Tuning a nanobody against Caenorhabditis elegans profilin-1

An arginine on a surface loop, with the binder's CDR3 backbone gathered around it, was the most distinctive residue of this site on profilin-1 (pfn-1), an actin-binding protein of Caenorhabditis elegans. All structures and binding effects below were predicted by a model, and experiments might show otherwise.

Target sequence: MSGWNAYIDTMTAAAPSIKRCAIVGAADGSVWARTEADNVFKASEEELKTFVALFNDVTQVPAKGADIEGVHYVVPRTEESLIFGKKENTGFFAVKTKSAVLIAVYEGPNEVAAQVRKAVESMQTYLNNAGY

Starting nanobody: EVQLVESGGGLVQPGGSLTLSCAASGFTFDDYALAWYRQAPGKKRELVAGISSGGDTVYMDSVKGRFTISRDNAKNSVYLQMNSLRAEDTAVYYCAAPRPEGYGFDYWGQGTLVTVSS

A model of the two together, with the target as the first chain:
Amino acid sequence: MSGWNAYIDTMTAAAPSIKRCAIVGAADGSVWARTEADNVFKASEEELKTFVALFNDVTQVPAKGADIEGVHYVVPRTEESLIFGKKENTGFFAVKTKSAVLIAVYEGPNEVAAQVRKAVESMQTYLNNAGY
Amino acid sequence: EVQLVESGGGLVQPGGSLTLSCAASGFTFDDYALAWYRQAPGKKRELVAGISSGGDTVYMDSVKGRFTISRDNAKNSVYLQMNSLRAEDTAVYYCAAPRPEGYGFDYWGQGTLVTVSS
Repeated sequence: MSGWNAYIDTMTAAAPSIKRCAIVGAADGSVWARTEADNVFKASEEELKTFVALFNDVTQVPAKGADIEGVHYVVPRTEESLIFGKKENTGFFAVKTKSAVLIAVYEGPNEVAAQVRKAVESMQTYLNNAGY
Repeated sequence: EVQLVESGGGLVQPGGSLTLSCAASGFTFDDYALAWYRQAPGKKRELVAGISSGGDTVYMDSVKGRFTISRDNAKNSVYLQMNSLRAEDTAVYYCAAPRPEGYGFDYWGQGTLVTVSS
């Protein structure tokens, strides 16, 4: 558990527009690590369980949107292991690895979204290669 | 060949109403979320409202309760009903759709100007 905090730090350093993020178990949404203190990631266990289950069929997600931290987002499109959402001047990117879902919540226009996506997908690749 | 054509903008008094329309072509409209963005003078473009392919909606906080996004899949069109308009709603409004490899709503129309004068 405590070793996972280094991955949180790596993602937030790679994309400063990330305001909050978490690494959660893909099977049940259990929190492995998250941003803490003034930037605590505040999703409930029930919300996270529902959220990670979206990856069971990502093709249905654009029809319904997604909820994180009690905020509802429109999901413009998905990829096999990627869900992203938009609300106002905020958004999220979520990617699935073998065992985990990485969630990053950011603020900023579409121009910063590419940086956030790159940060979470780089970690996705790293974790998959490590067997997670 | 994606085209998004906005219409319905104009000059309106505070408290008034306008309906914006966006005709879309060049993609499978029914499968995509759609959005309205706006850009006021000197400000960055911001997401006003989004509508999922299944009709679920998201709004920026300042327009919630006043604006309604809707879609008509048979006409490949998305609408923004704007009520109780205020001076701060003055902006160019853009219809937007996602690109297959994009990071948000990346296809844009030319925009339609809404001016709320007081």

Numbering runs sequentially along each chain and follows no antibody scheme. The arginine, target R77, formed hydrogen bonds with the backbone of binder R99, P100 and G102. Next to it, target P76 lay against binder A33, P98 and F105, while binder Y103 covered target F93, A114 and R117. CDR2 met target A63, K64 and the strand from H72 to V74, and the binder's framework residues L47, M60 and D61 engaged target K86 to E88. Each step applied one or more swaps to the parent sequence, meaning the best design up to that point.

Step 1. R99S+Y103W was predicted to diminish binding and was dropped. In the parent, the backbone of binder R99 bonded to target R77, and binder Y103 rested on target F93, A114 and R117. The variant could not be placed reliably on the target. The larger indole may have fitted that patch poorly, but neither swap was tested alone.

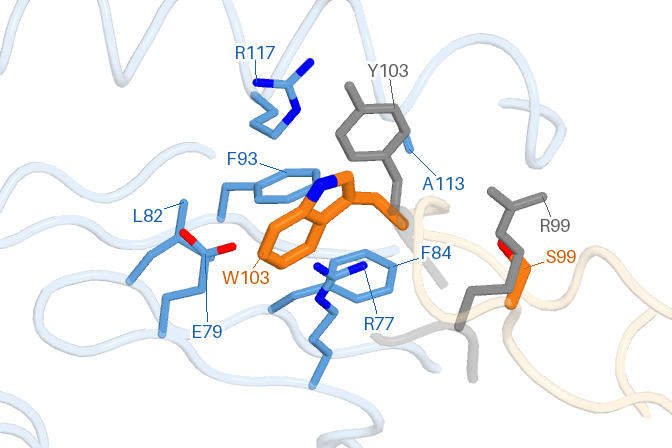
R99S+Y103W is shown near target R77, F93 and R117, with old side chains in gray, new ones in orange and target residues in blue. Only one of the repeated predictions is pictured each time, with dashes for its possible hydrogen bonds; only those that persist from model to model count as bonds in the text.

Step 2. S53Y+R99S was predicted to boost binding and became the parent sequence. Binder Y53 only grazed target P62 and A63, as serine had, and binder S99 kept the backbone bond to target R77. The gains lay elsewhere: binder Y32 and P98 settled against R77, and binder A33 formed a main-chain hydrogen bond with target P76. The loops seemed better seated, though neither swap could be credited individually.

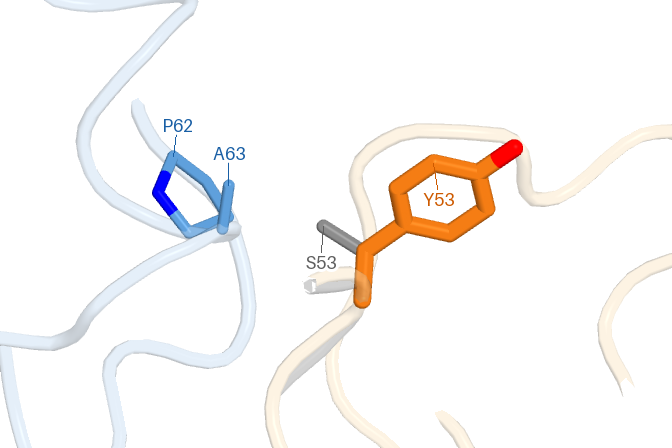
S53Y is shown beside target P62 and A63.

Step 3. With A33G+Y53S, computed binding went down, and the parent stayed. Binder A33, in CDR1, had both leaned on target P76 and bonded to its backbone, whereas the variant had no dependable pose. Glycine removes a methyl group and loosens the chain, which could have weakened that contact, although the loss of binder Y53 may also have mattered.

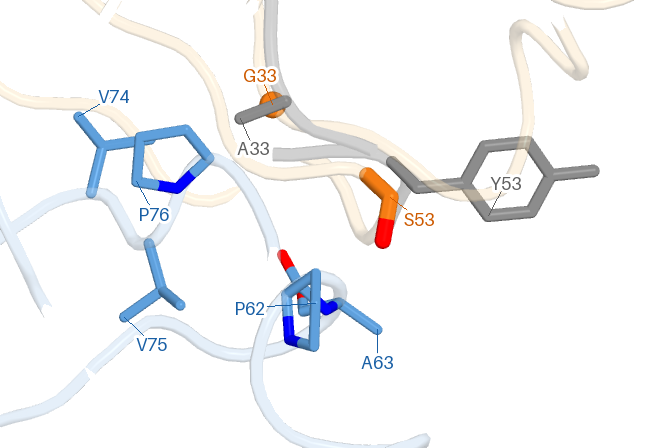
A33G+Y53S is shown with target P62, A63 and V74 to P76.

Step 4. Y53S+P100Y was predicted to be highly damaging and was discarded. The backbone of binder P100 had bonded to target R77, and no trustworthy arrangement emerged after the swaps. A bulky aromatic ring might have disturbed this CDR3 turn, but there were no new contacts against which to check that idea.

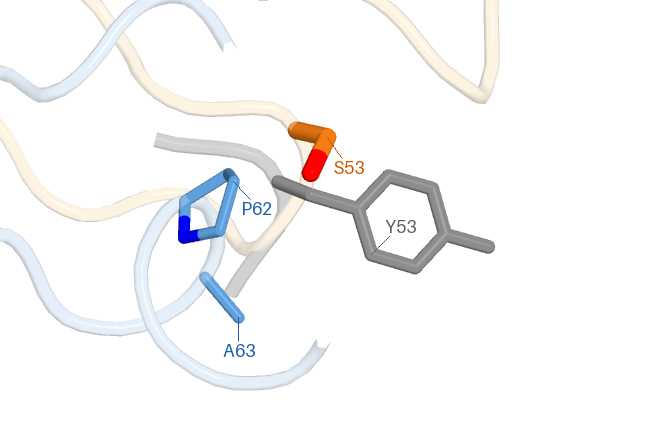
The Y53S swap is shown next to target P62 and A63.

Step 5. Y53S+S99R+G102D was far inferior by the score, leaving the parent in place. The two reversions made this the starting nanobody with G102D alone, yet its position on the target was now uncertain. Binder G102 had offered its backbone to target R77. Although aspartate might seem a natural partner for arginine, the turn probably needed glycine's small size or conformational freedom.

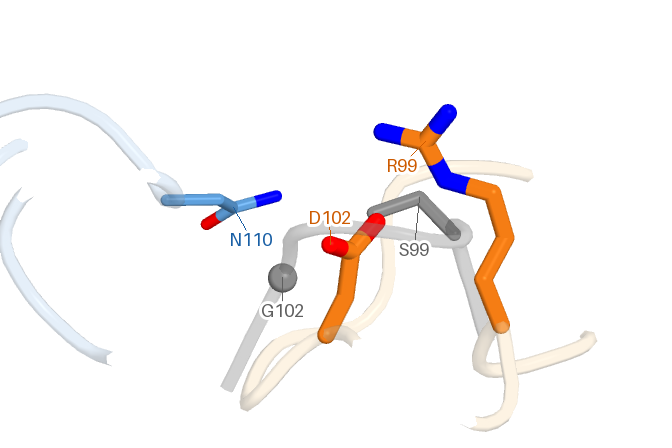
S99R and G102D are shown with target N110, the old binder being overlaid on the new pose.

Step 6. The modelled interface deteriorated with Y53S+G55D, which was not kept. Both CDR2 positions stayed at the fringe of target A63. Binder Y103 gained contact with target A113 and binder D106 bonded to target N110, but the Y32 packing and A33 bond acquired in step 2 disappeared, along with binder V58's contact with target Y73. Those losses apparently outweighed the gains.

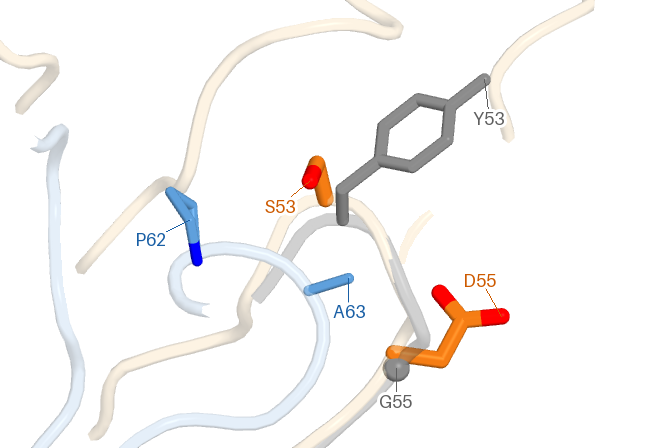
Y53S+G55D is shown alongside target P62 and A63.

Step 7. Computed binding went up sharply with S52G+Y53S+E101T, and all three swaps were carried forward. Binder position 52 gave up its packing and hydrogen bond at target A63. In exchange, binder S53 made a main-chain bond with target P62 and further hydrogen bonds to the backbone of P62 and A63. Removing the side chain at 52 plausibly let its neighbor approach this target segment. Binder T101 only brushed target R77, like the glutamate before it, so its share was unclear.

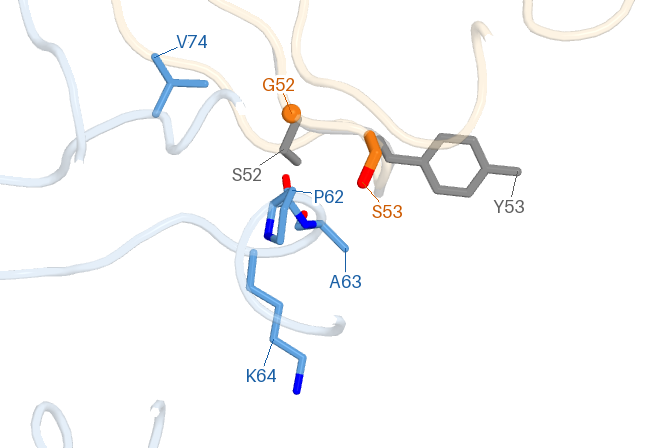
S52G and Y53S are shown with target P62, A63, K64 and V74.

Step 8. G52S+T101S+G102D was predicted to diminish binding greatly and was set aside. No reliable complex was obtained. Binder G52 had sat close to target P62 and V74, and binder G102 had bonded to target R77, so adding side chains may have disrupted CDR2 and CDR3 together.

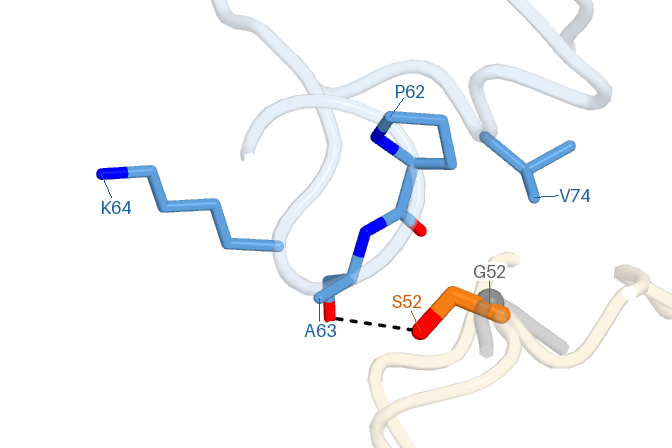
G52S is shown among target P62, A63, K64 and V74.

Step 9. Under G52S+T101E+G102D, the modelled interface deteriorated badly, and the parent was retained. Binder S52 bonded to the backbone of target P62, while binder S53 lost its main-chain bond there. Binder D102 lacked glycine's bond to target R77, binder E101 had no steady partner, and the Y32 packing and A33 bond vanished again. The new hydrogen bond at 52 thus seemed to come at its neighbor's expense.

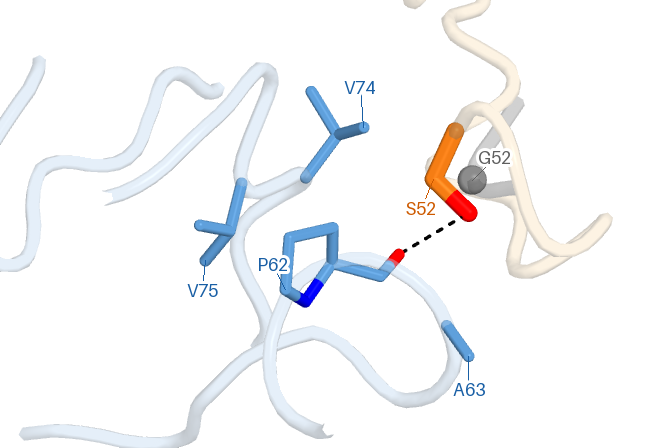
G52S is shown facing target P62, A63, V74 and V75.

Step 10. G52S+T101D+G102S was predicted to be severely damaging and went no further. Binder S52 resumed its original contacts with target A63, and binder S102 preserved the backbone bond to target R77. Binder V58 and Y103 even gained packing. However, the Y32 packing and A33 bond were lost once more, as was binder L47's contact with target E88, suggesting that added contacts could not repay a shift in seating.

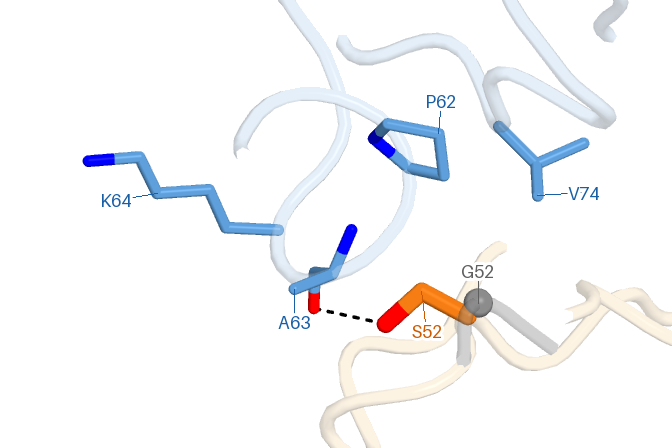
G52S is shown against target P62 to K64 and V74.

Step 11. G52V+P100Y+Y103Q proved far inferior by the score and was rejected. The variant had no credible pose, so the cause could not be assigned. Valine may have crowded CDR2, tyrosine may have upset the turn at target R77, and glutamine removed the ring that had lain on target L82, F93 and R117.

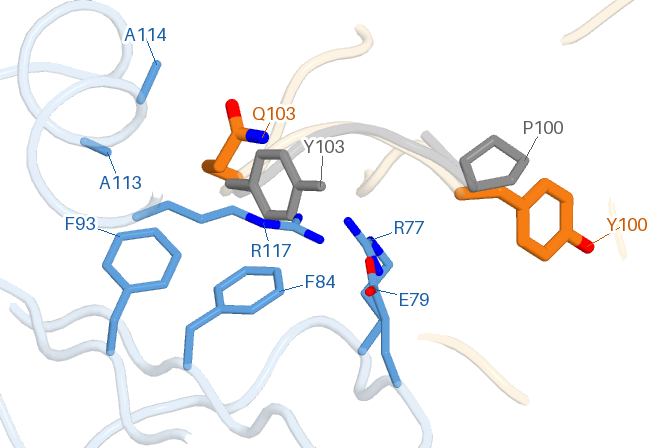
P100Y and Y103Q are shown with target residues including R77, F93 and R117.

Step 12. L34M+G55D+S99K+P100D+T101S was predicted to be advantageous and became the parent sequence. Binder K99 and D100 kept their backbone bonds to target R77, so proline was not essential at 100. Binder S101 now skimmed target R117 as well as R77, and binder S53 gained packing on target P62. Binder M34 made no steady contact, and D55 remained peripheral. These small shifts did not reveal which swap helped.

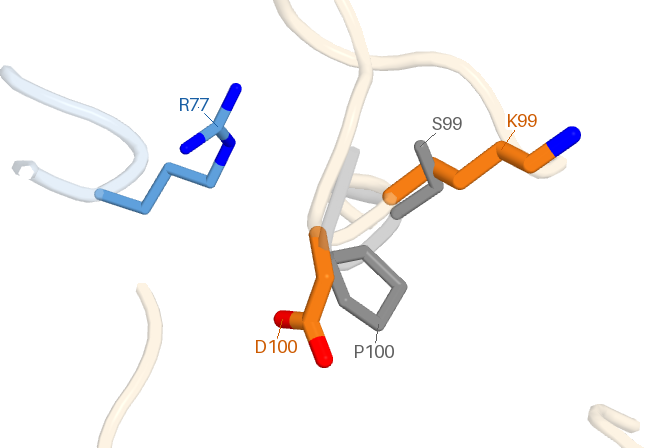
S99K and P100D are shown around target R77.

Step 13. Computed binding went down slightly with K99T+D100S+S101E, so the parent stood. Binder T99 and S100 still bonded to target R77 through their backbones, and binder E101 added a backbone bond to target R117. The contacts did not explain the small decline, but they illustrated how main-chain bonds can survive changes of side chain.

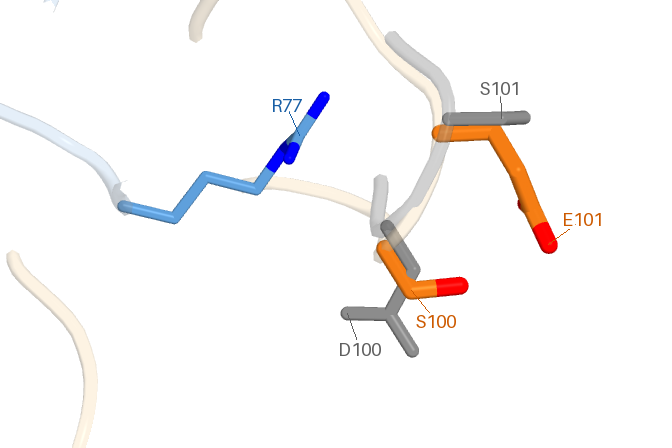
D100S and S101E are shown near target R77.

Step 14. D31T was predicted to be tolerated, with essentially no change, and was not adopted. Either side chain at this CDR1 position made only glancing contact with target P62, which probably explained the indifference. A new backbone bond from binder S101 to target R117 and packing of binder Y103 on target N110 brought no evident benefit.

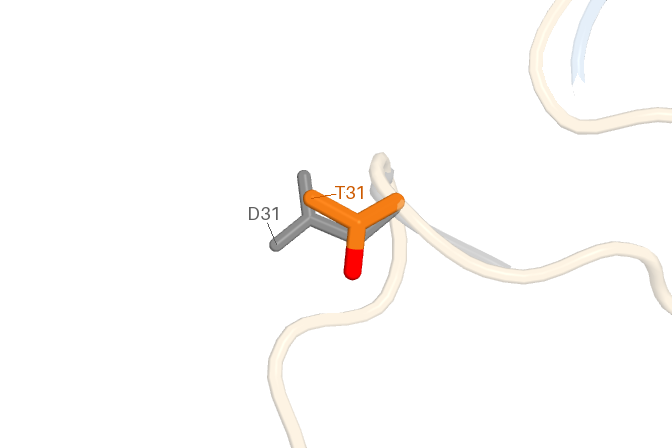
D31T is shown with no target residue near enough to be drawn.

Step 15. The modelled interface improved slightly with I51V+S53T, and both swaps were kept. Binder V51 remained marginal to target V74. Binder T53 reproduced serine's packing and main-chain bond with target P62, as well as its bond to the backbone of target A63. Threonine retains the hydroxyl and adds a methyl that might have steadied it, but the unchanged contacts left the cause open.

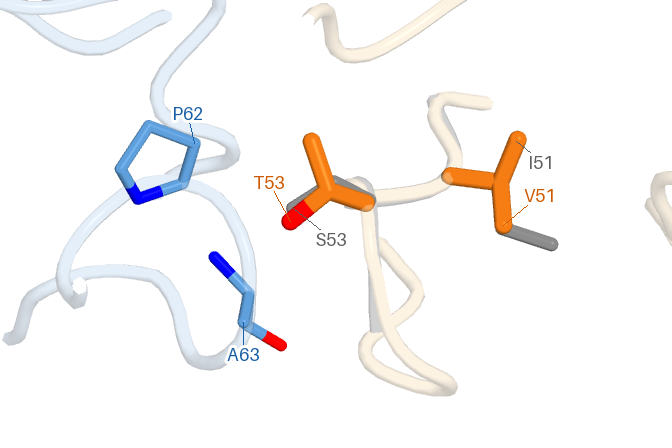
I51V+S53T is shown beside target P62 and A63.

Step 16. Y59Q+Y103D left computed binding about level, and the parent was unchanged. Binder D103 formed a salt bridge with target R117 while lying against target F93, A113 and A114. Meanwhile, binder Q59 lacked tyrosine's backbone bond to target K87, and binder F105 lost its contacts with target K86 and N110. The gains and losses may have cancelled.

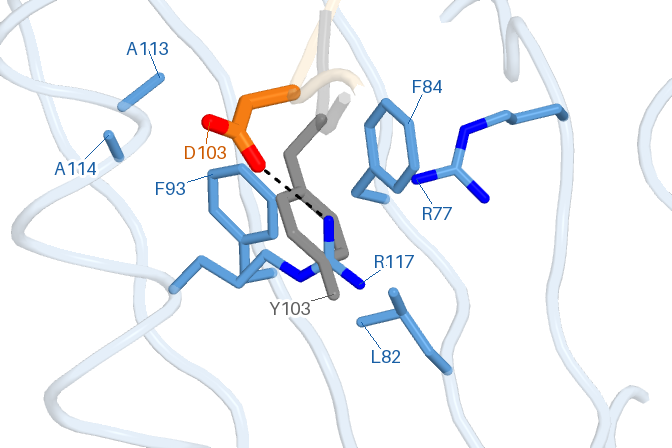
Y103D is shown with target residues including F93, A113, A114 and R117.

Step 17. D56Q was predicted to diminish binding and was not retained. Binder Q56 still touched target K64 and hydrogen-bonded to target H72, but no longer nestled against the histidine. This lone CDR2 swap suggested that the shorter aspartate fitted better, perhaps helped by its negative charge beside the lysine.

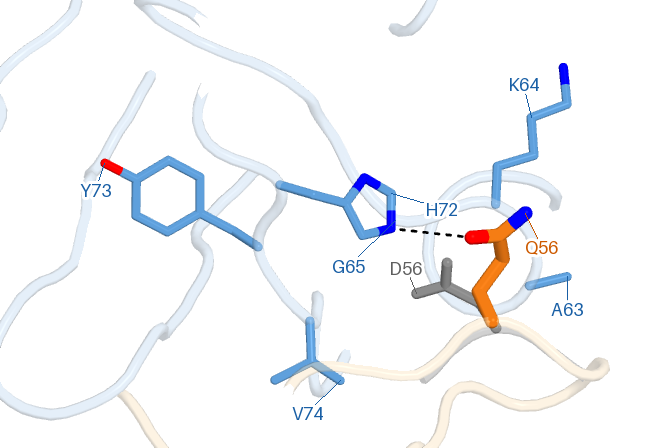
D56Q is shown with target K64, H72 and their neighbors.

The best design overall came from step 15: EVQLVESGGGLVQPGGSLTLSCAASGFTFDDYAMAWYRQAPGKKRELVAGVGTGDDTVYMDSVKGRFTISRDNAKNSVYLQMNSLRAEDTAVYYCAAPKDSGYGFDYWGQGTLVTVSS

It differed from the start by L34M+I51V+S52G+S53T+G55D+R99K+P100D+E101S, was far superior by the score, and had a confidently predicted interface.

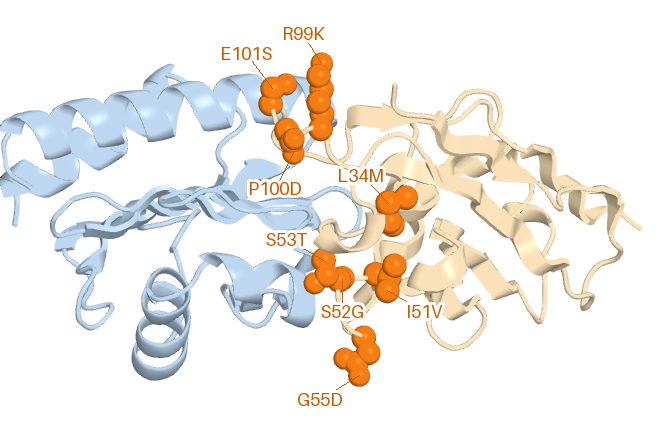
The whole final complex is shown with the target in pale blue, the binder in pale orange and side chains that differ from the start as orange spheres.

The predictions favored a binder that enclosed target P76 and R77. Binder Y32, A33, P98 and F105 supplied aromatic and small nonpolar surfaces, while the backbone at 33, 99, 100 and 102 supplied hydrogen bonds. Positions 99 to 101 accepted several polar side chains, with lysine, aspartate and serine in the best design. At 103, tyrosine suited target F93 and R117, and aspartate appeared a possible alternative.

In CDR2, the predictions favored glycine at 52 followed by a small hydroxyl-bearing residue at 53, facing the backbone of target P62 and A63. Aspartate was preferred to glutamine at 56, beside target K64 and H72. Binder V58 covered the adjoining strand, and binder L47 and Y59 to D61 held target K87 and E88, with a salt bridge from D61 to K87, although of these only Y59 was varied.

The swaps to avoid, by these predictions, were those that put a side chain back at binder position 52 or added one at 102. Tyrosine at 100, tryptophan or glutamine at 103 and glycine at 33 also appeared only in inferior designs, but always alongside other swaps, so the case against each was less certain.